The target is an acyl-CoA thioesterase from the Bacteroidota/Chlorobiota group.

Target sequence, possibly a single domain: MGVAYHTHYLDYFEEARTEALRSVGLPYKSLEDGGIIMPVVEATLRYRASAYYDDLLEIETVFAELPRVRVPIDYTVRRTGEEAVLATGRVVLCFVDTERGRPVPAPEVVRAAFETAAEAA

Starting nanobody, numbered sequentially along the chain: QVQLQESGGGLVQAGGSLRLSCAASGTISRNYDFGWYRQAPGKERELVASINPKGVTDYADSVKGRFTISRDNAKNTVYLQMNSLKPEDTAVYYCAVRELAFGGYLRFSQYWGQGTQVTVSS

In silico complex, binder last:
Amino acid sequence: MGVAYHTHYLDYFEEARTEALRSVGLPYKSLEDGGIIMPVVEATLRYRASAYYDDLLEIETVFAELPRVRVPIDYTVRRTGEEAVLATGRVVLCFVDTERGRPVPAPEVVRAAFETAAEAA
Amino acid sequence: QVQLQESGGGLVQAGGSLRLSCAASGTISRNYDFGWYRQAPGKERELVASINPKGVTDYADSVKGRFTISRDNAKNTVYLQMNSLKPEDTAVYYCAVRELAFGGYLRFSQYWGQGTQVTVSS
């Protein structure tokens, strides 16, 4: 069976955002060591075309704005080397302080990292 | 439109060494990371090593001290020197490029190579 299932896309998105965060100096482990986790509060998918099990996929990960309270992330899935969109997705995360066990606004370290990355781009 | 080509895989005895190369071609911004990932049969793909444009590296715990990632920015090429190879290092190794682009928001694009097989026999 060569067709990718939609539940695999959510795993691909998690991988992509993990690497995007690392790229701006926010590896998930460093956030956790600082007492912050980023749980998913919403996820949606839209299929446009089939992907096959052996396809190499490119995931475009877009932070539409600097984080404030939530982090909405848009995803676009393409087959490597092709322009056609296979799927799009949107995942919204929040920040939770593990010591207090409740949601918090984006920590200053997060906002600073995104601002620095935007200037370097 | 980034194309990646891995080379240097093959069969090697335990304790041996291999050097993987990955050349990137096409349109690439100046701000990009290289990464090496691997996927063994029946296992999830995992990050092995990464290197940013300034040469800062990160390694999976399982390869620290044995593997060295490096890059040649003039050639858009990343290397993975693998020493003291073990049978558990057997996998398909993929190089990847993650490119940050600006357009009023942060945009990340990740490109993959086709993979190169590394097999470590006991």
């Amino acid at each position: 069976m060569g067709v990718a299932y939609h539940t695999h896309y959510l795993d691909y998105f998690e991988e992509a955002r993990t690497e995007a965060l690392r790229s701006v100096g926010l590896p998930y482990k460093s956030l956790e060591d600082g007492g912050i986790i980023m749980p998913v509060v919403e996820a949606t998918l839209r299929y446009r075309a089939s992907a096959y099990y052996d396809d190499l996929l490119e995931i475009e990960t877009v932070f539409a704005e600097l984080p404030r309270v939530r982090v909405p992330i848009d995803y676009t899935v393409r087959r490597t080397g092709e322009e056609a969109v296979l799927a799009t997705g949107r995942v919204v995360l929040c920040f939770v302080d593990t010591e207090r066990g409740r949601p918090v606004p984006a920590p200053e370290v997060v906002r600073a990292a995104f601002e620095t990355a935007a200037e370097a781009a | 439109q980034v194309q990646l080509q891995e080379s240097g895989g093959g069969l090697v005895q335990a304790g041996g060494s291999l050097r993987l190369s990955c050349a990137a071609s096409g349109t690439i911004s100046r701000n990009y990371d290289f990464g090496w990932y691997r996927q063994a049969p029946g296992k999830e793909r995992e990050l092995v090593a990464s290197i940013n444009p300034k040469g800062v590296t990160d390694y999976a715990d399982s390869v620290k001290g044995r593997f060295t990632i490096s890059r040649d920015n003039a050639k858009n090429t990343v290397y993975l020197q693998m020493n003291s190879l073990k049978p558990e290092d057997t996998a398909v190794y993929y190089c990847a490029v993650r490119e940050l682009a600006f357009g009023g928001y942060l945009r990340f694009s990740q490109y993959w190579g086709q993979g190169t097989q590394v097999t470590v026999s006991s």

Nothing here is measured in an assay; all structures and effects on binding are model predictions.

The first variant combines Tyr105Leu and Ser109Val in the binder's CDR3, and computed binding goes down. Neither the starting design nor the variant can be placed reliably on the target, so no contacts explain the drop. The starting design remains the current lead.

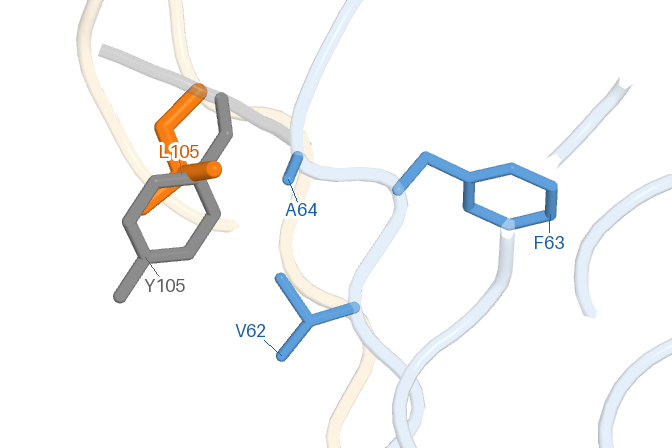
Tyr105Leu near target Val62, Phe63 and Ala64, with the old side chain in gray, the new one in orange and target residues in blue. In every panel, a dashed line is a polar contact in that particular model; the discussion ignores those that don't recur across predictions.

With Arg107His, also in CDR3, computed binding stays about the same. The histidine is modelled against Glu60 and Val62 on a target strand and hydrogen-bonds to Glu60, but this defined placement brings no advantage. The mutation is not kept.

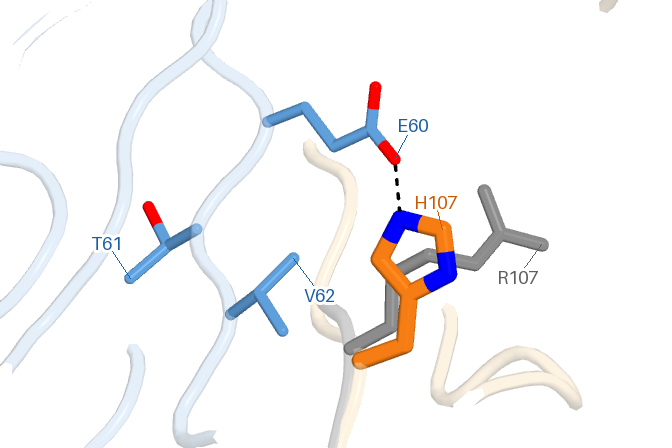
Arg107His beside target Glu60, Thr61 and Val62.

Tyr105Leu alone has a negative predicted effect. Again there is no trustworthy pose to interpret, but the result shows that this mutation is unfavorable even without Ser109Val. The binder keeps Tyr105.

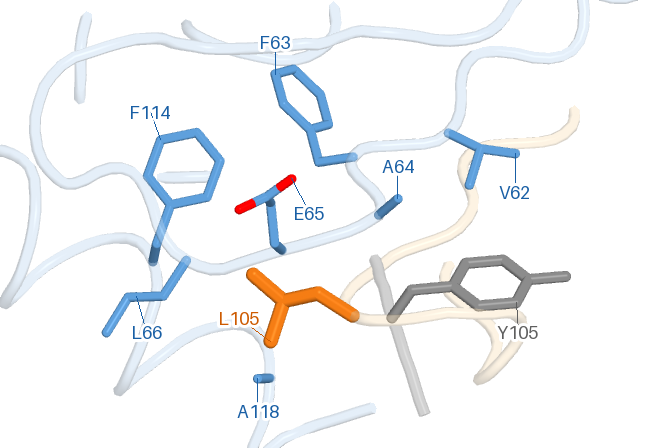
Tyr105Leu with target Val62 through Leu66, Phe114 and Ala118.

Leu100Pro puts a proline into CDR3, and computed binding falls. Proline restricts the backbone and removes an amide hydrogen, which may disfavor a useful loop shape, though the docking is too uncertain to tell. The current lead is unchanged.

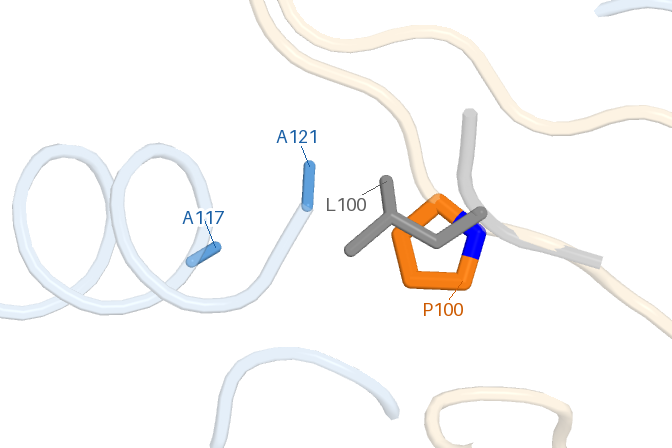
Leu100Pro near target Ala117 and Ala121.

Arg98Met, near the start of CDR3, sends computed binding sharply up. The previously uncertain complex now has a well-defined pose, with the methionine resting against Glu19 on a target helix. An arginine might seem the natural partner for a glutamate, but this helix face also presents Ala16 and Ala20. A flexible, nonpolar side chain probably suits those methyl groups and the glutamate's aliphatic stem, while avoiding the cost of burying a charge. This variant becomes the current lead.

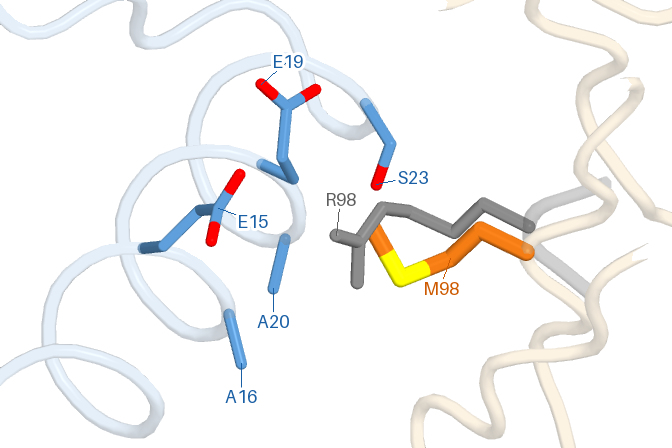
Arg98Met facing target Glu15, Ala16, Glu19, Ala20 and Ser23.

Adding Phe102Arg and Gln110Leu in CDR3 has a positive predicted effect. At binder position 102, phenylalanine touches target Ala118 and Ala121, whereas arginine reaches only Ala121. At position 110, glutamine lies against target Glu58 and Ile59, and its side chain hydrogen-bonds to the Ile59 backbone. Leucine instead meets target Ala16, while preserving the main-chain hydrogen bond to Ile59.

Elsewhere, binder Gln114 replaces Tyr94 against target Leu56, and binder Trp112 loses its hydrogen bonds to target Leu57 and Glu58. Nonpolar cover for the helix may outweigh these losses, but neither mutation is tested alone. Both are carried forward.

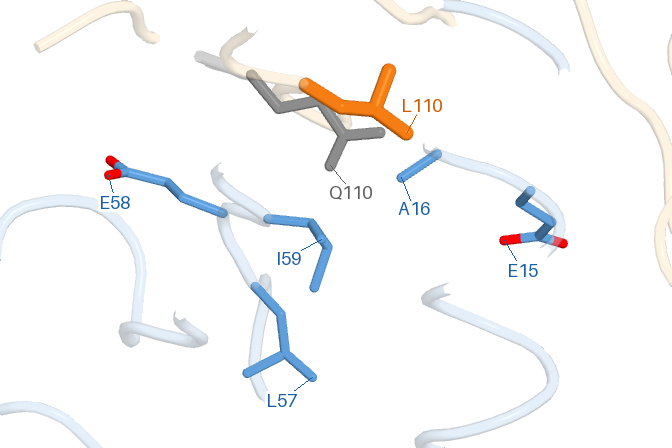
Gln110Leu among target Glu15, Ala16, Leu57, Glu58 and Ile59.

The next variant pairs Ser50Asp in CDR2 with Ser109Arg in CDR3, and computed binding goes up. The serines only graze the target, at Arg22 and Ile59 respectively. Binder Asp50 now forms a salt bridge with target Arg22, despite lying near the negative Glu19, and binder Arg109 lies along target Glu60 and pairs with its charge. Binder Tyr105 also shifts, gaining packing against target Phe63 but losing its backbone bond to that residue and its contact with Phe114. Charge complementarity plausibly explains the gain, though the credit cannot be divided. Both mutations join the current lead.

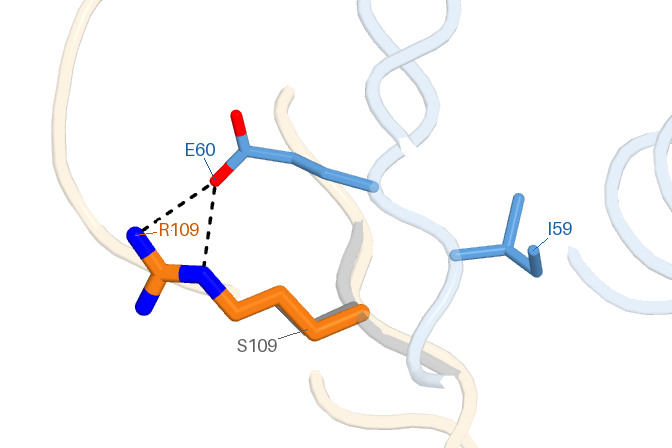
Ser109Arg beside target Ile59 and Glu60.

For Asp50Ser with Tyr105Gly, the predicted effect is negative. Restoring serine gives up the salt bridge to target Arg22. The binder's tyrosine spreads across target Phe63, the Ala64 to Leu66 loop and Ala118, whereas glycine only brushes Phe63 and Ala64. Either loss could contribute, and the variant is set aside.

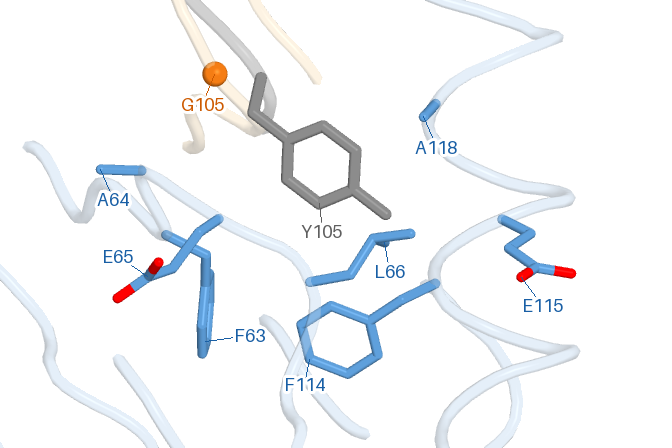
Tyr105Gly with target Phe63 through Leu66, Phe114, Glu115 and Ala118.

Asp33Glu in CDR1 together with Arg107His lowers computed binding. The longer acid at binder position 33 still sits near the like charge of target Glu19. Histidine retains the arginine's packing against target Glu60 and Val62, but offers Glu60 a hydrogen bond in place of a salt bridge. Being mostly neutral, it may be a poorer partner for this acidic strand, although the same mutation made little difference in the starting design. New contacts, including a salt bridge from binder Arg109 to target Glu58, do not rescue the pair, and neither mutation is kept.

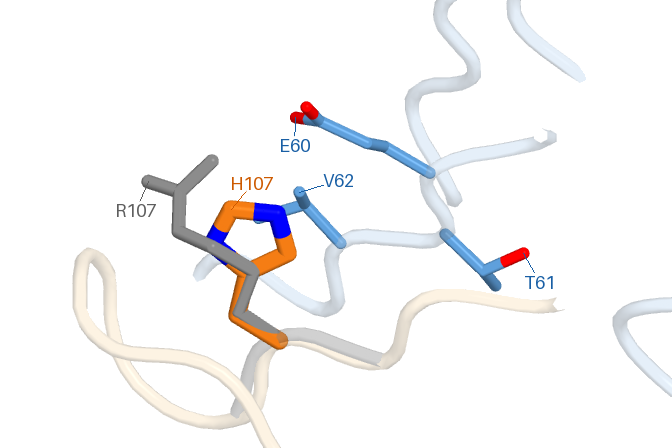
Arg107His against target Glu60, Thr61 and Val62.

When Met98Arg is combined with Leu106Met in CDR3, computed binding drops steeply. In the current lead, Met98 covers target Ala16, Glu19 and Ala20. Arginine gains a salt bridge to Glu19 and a hydrogen bond to target Ser23, but leaves both alanines and approaches the positive target Arg22, whose bridge to binder Asp50 disappears. At binder position 106, methionine keeps the backbone bond to target Phe63 but loses leucine's packing against it.

The earlier result for Arg98Met alone suggests that the reversal accounts for much of the drop. A new salt bridge need not repay lost nonpolar contact. The current lead stands.

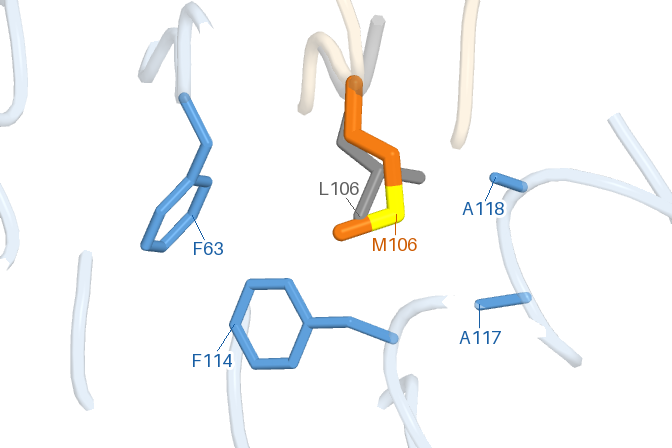
Leu106Met among target Phe63, Phe114, Ala117 and Ala118.

Asp50Lys with Met98Phe has a strongly negative predicted effect. Lysine reverses the charge pattern at binder position 50, pairing with target Glu19 while facing the like charge of Arg22. Phenylalanine still touches target Glu19 and Ala20 but misses Ala16, and framework Arg45 loses its salt bridge to target Glu15. The rigid ring may fit the helix less well than methionine, though its effect cannot be separated from the charge reversal. Both mutations are discarded.

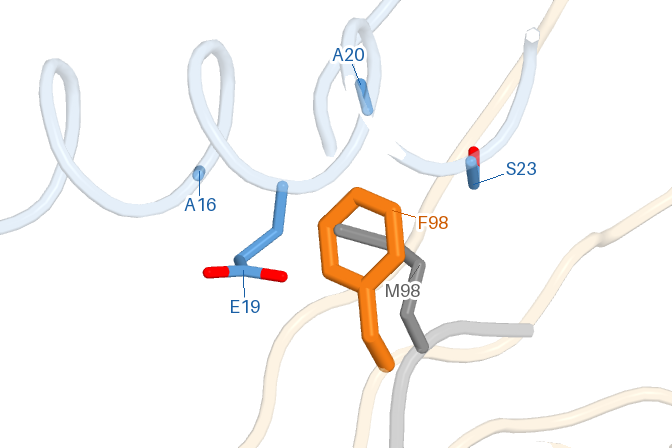
Met98Phe facing target Ala16, Glu19, Ala20 and Ser23.

With Asp58Trp in the binder's CDR2 and Arg107His in CDR3, computed binding goes down. Tryptophan leans on target Arg22 where aspartate made a salt bridge, and histidine again trades the bridge to target Glu60 for a hydrogen bond. Both sites stay in contact but lose charge pairing, which probably costs more than binder Tyr105 gains from new contacts with target Phe114. The current lead is retained.

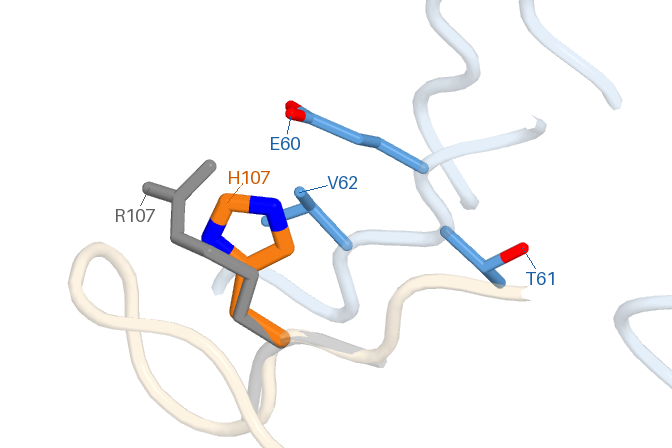
Arg107His alongside target Glu60, Thr61 and Val62.

Tyr105Gly by itself has a negative predicted effect. Removing the ring gives up broad contact with the target loop and Ala118, and neighboring binder Leu106 loses its packing against target Phe63. The tyrosine thus appears both to cover surface and to support its neighbor, and it stays. Because glycine is unfavorable alone, its earlier pairing with Asp50Ser says little about position 50.

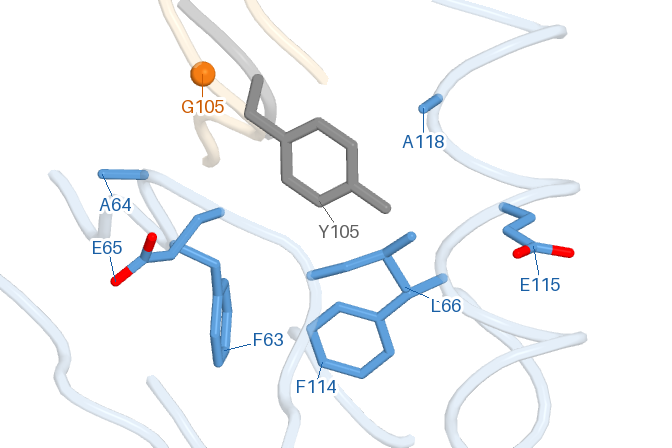
Tyr105Gly near target Phe63 through Leu66, Phe114, Glu115 and Ala118.

Arg109Tyr and Leu110Pro, adjacent in CDR3, bring computed binding far down. The current lead uses these positions for a salt bridge to target Glu60, packing against Ala16 and a backbone bond to Ile59, but the variant can no longer be docked with confidence. Tyrosine lacks the charge, and proline cannot donate a backbone hydrogen bond, so disrupted pairing with the target strand is a reasonable inference. Neither is adopted.

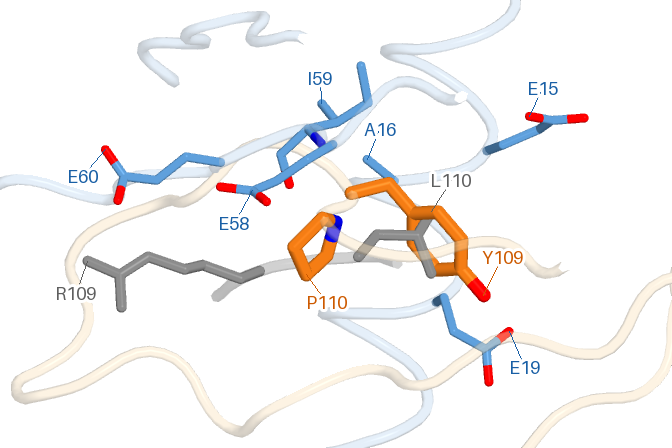
Leu110Pro and Arg109Tyr laid onto the current lead's pose, with target Glu15, Ala16, Glu19 and Glu58 through Glu60.

For Asp50Pro in CDR2 plus Phe108Ile in CDR3, the predicted effect is negative. Proline makes no lasting contact, and target Arg22 loses its salt bridges to both binder positions 50 and 58. Isoleucine preserves the backbone bond to target Thr61 and the packing against Ala20 and Phe63, but does not reach Val24 as phenylalanine does. Binder Met98 also slips off target Ala20. Lost charge pairing and thinner packing may both contribute, and the variant is dropped.

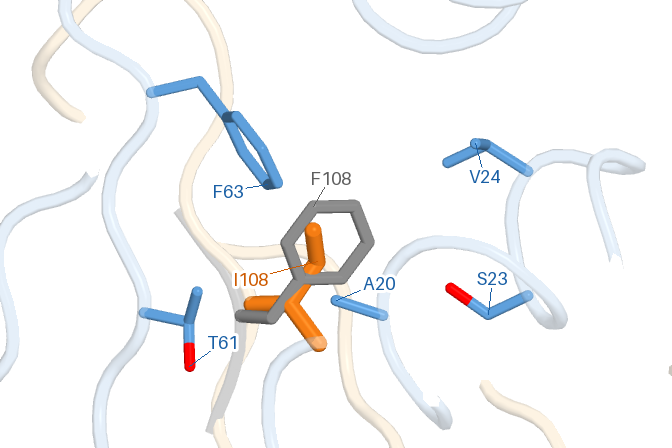
Phe108Ile among target Ala20, Ser23, Val24, Thr61 and Phe63.

The best design overall carries Ser50Asp, Arg98Met, Phe102Arg, Ser109Arg and Gln110Leu, and its computed binding is far above that of the start.

Final sequence: QVQLQESGGGLVQAGGSLRLSCAASGTISRNYDFGWYRQAPGKERELVADINPKGVTDYADSVKGRFTISRDNAKNTVYLQMNSLKPEDTAVYYCAVMELARGGYLRFRLYWGQGTQVTVSS

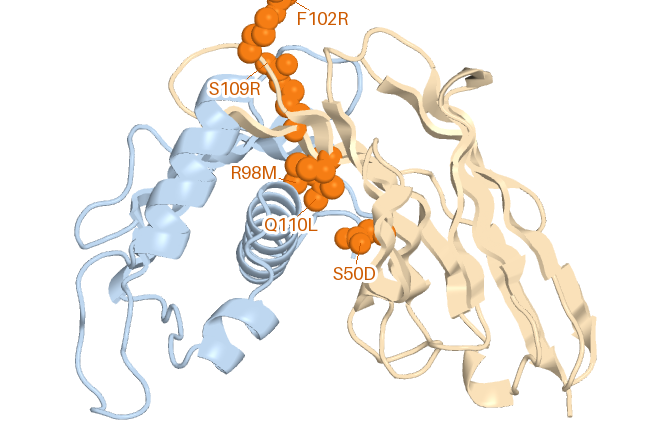
The final complex, with the target in pale blue, the binder in pale orange and side chains that differ from the start as orange spheres.

Against this target, the predictions favor a CDR3 that runs along the target strand, with backbone hydrogen bonds from binder positions 106, 108 and 110 to target Phe63, Thr61 and Ile59. Nonpolar side chains at those positions, here leucine, phenylalanine and leucine, cover the adjoining helices. The clearest single-mutation evidence supports a flexible, nonpolar methionine at binder position 98, over target Ala16, Glu19 and Ala20, and a broad aromatic tyrosine at 105, over target Phe63 through Leu66.

Around this core, the predictions favor complementary charges, although the support comes from paired mutations: acids at binder positions 50 and 58 for target Arg22, and arginines at 107 and 109 for target Glu60. They disfavor arginine at binder position 98, leucine or glycine at 105, and proline at 100. Combined mutations also argue for avoiding a rigid ring at 98, a smaller side chain at 108, proline in the paired strand, and loss of the salt bridges to target Arg22 and Glu60.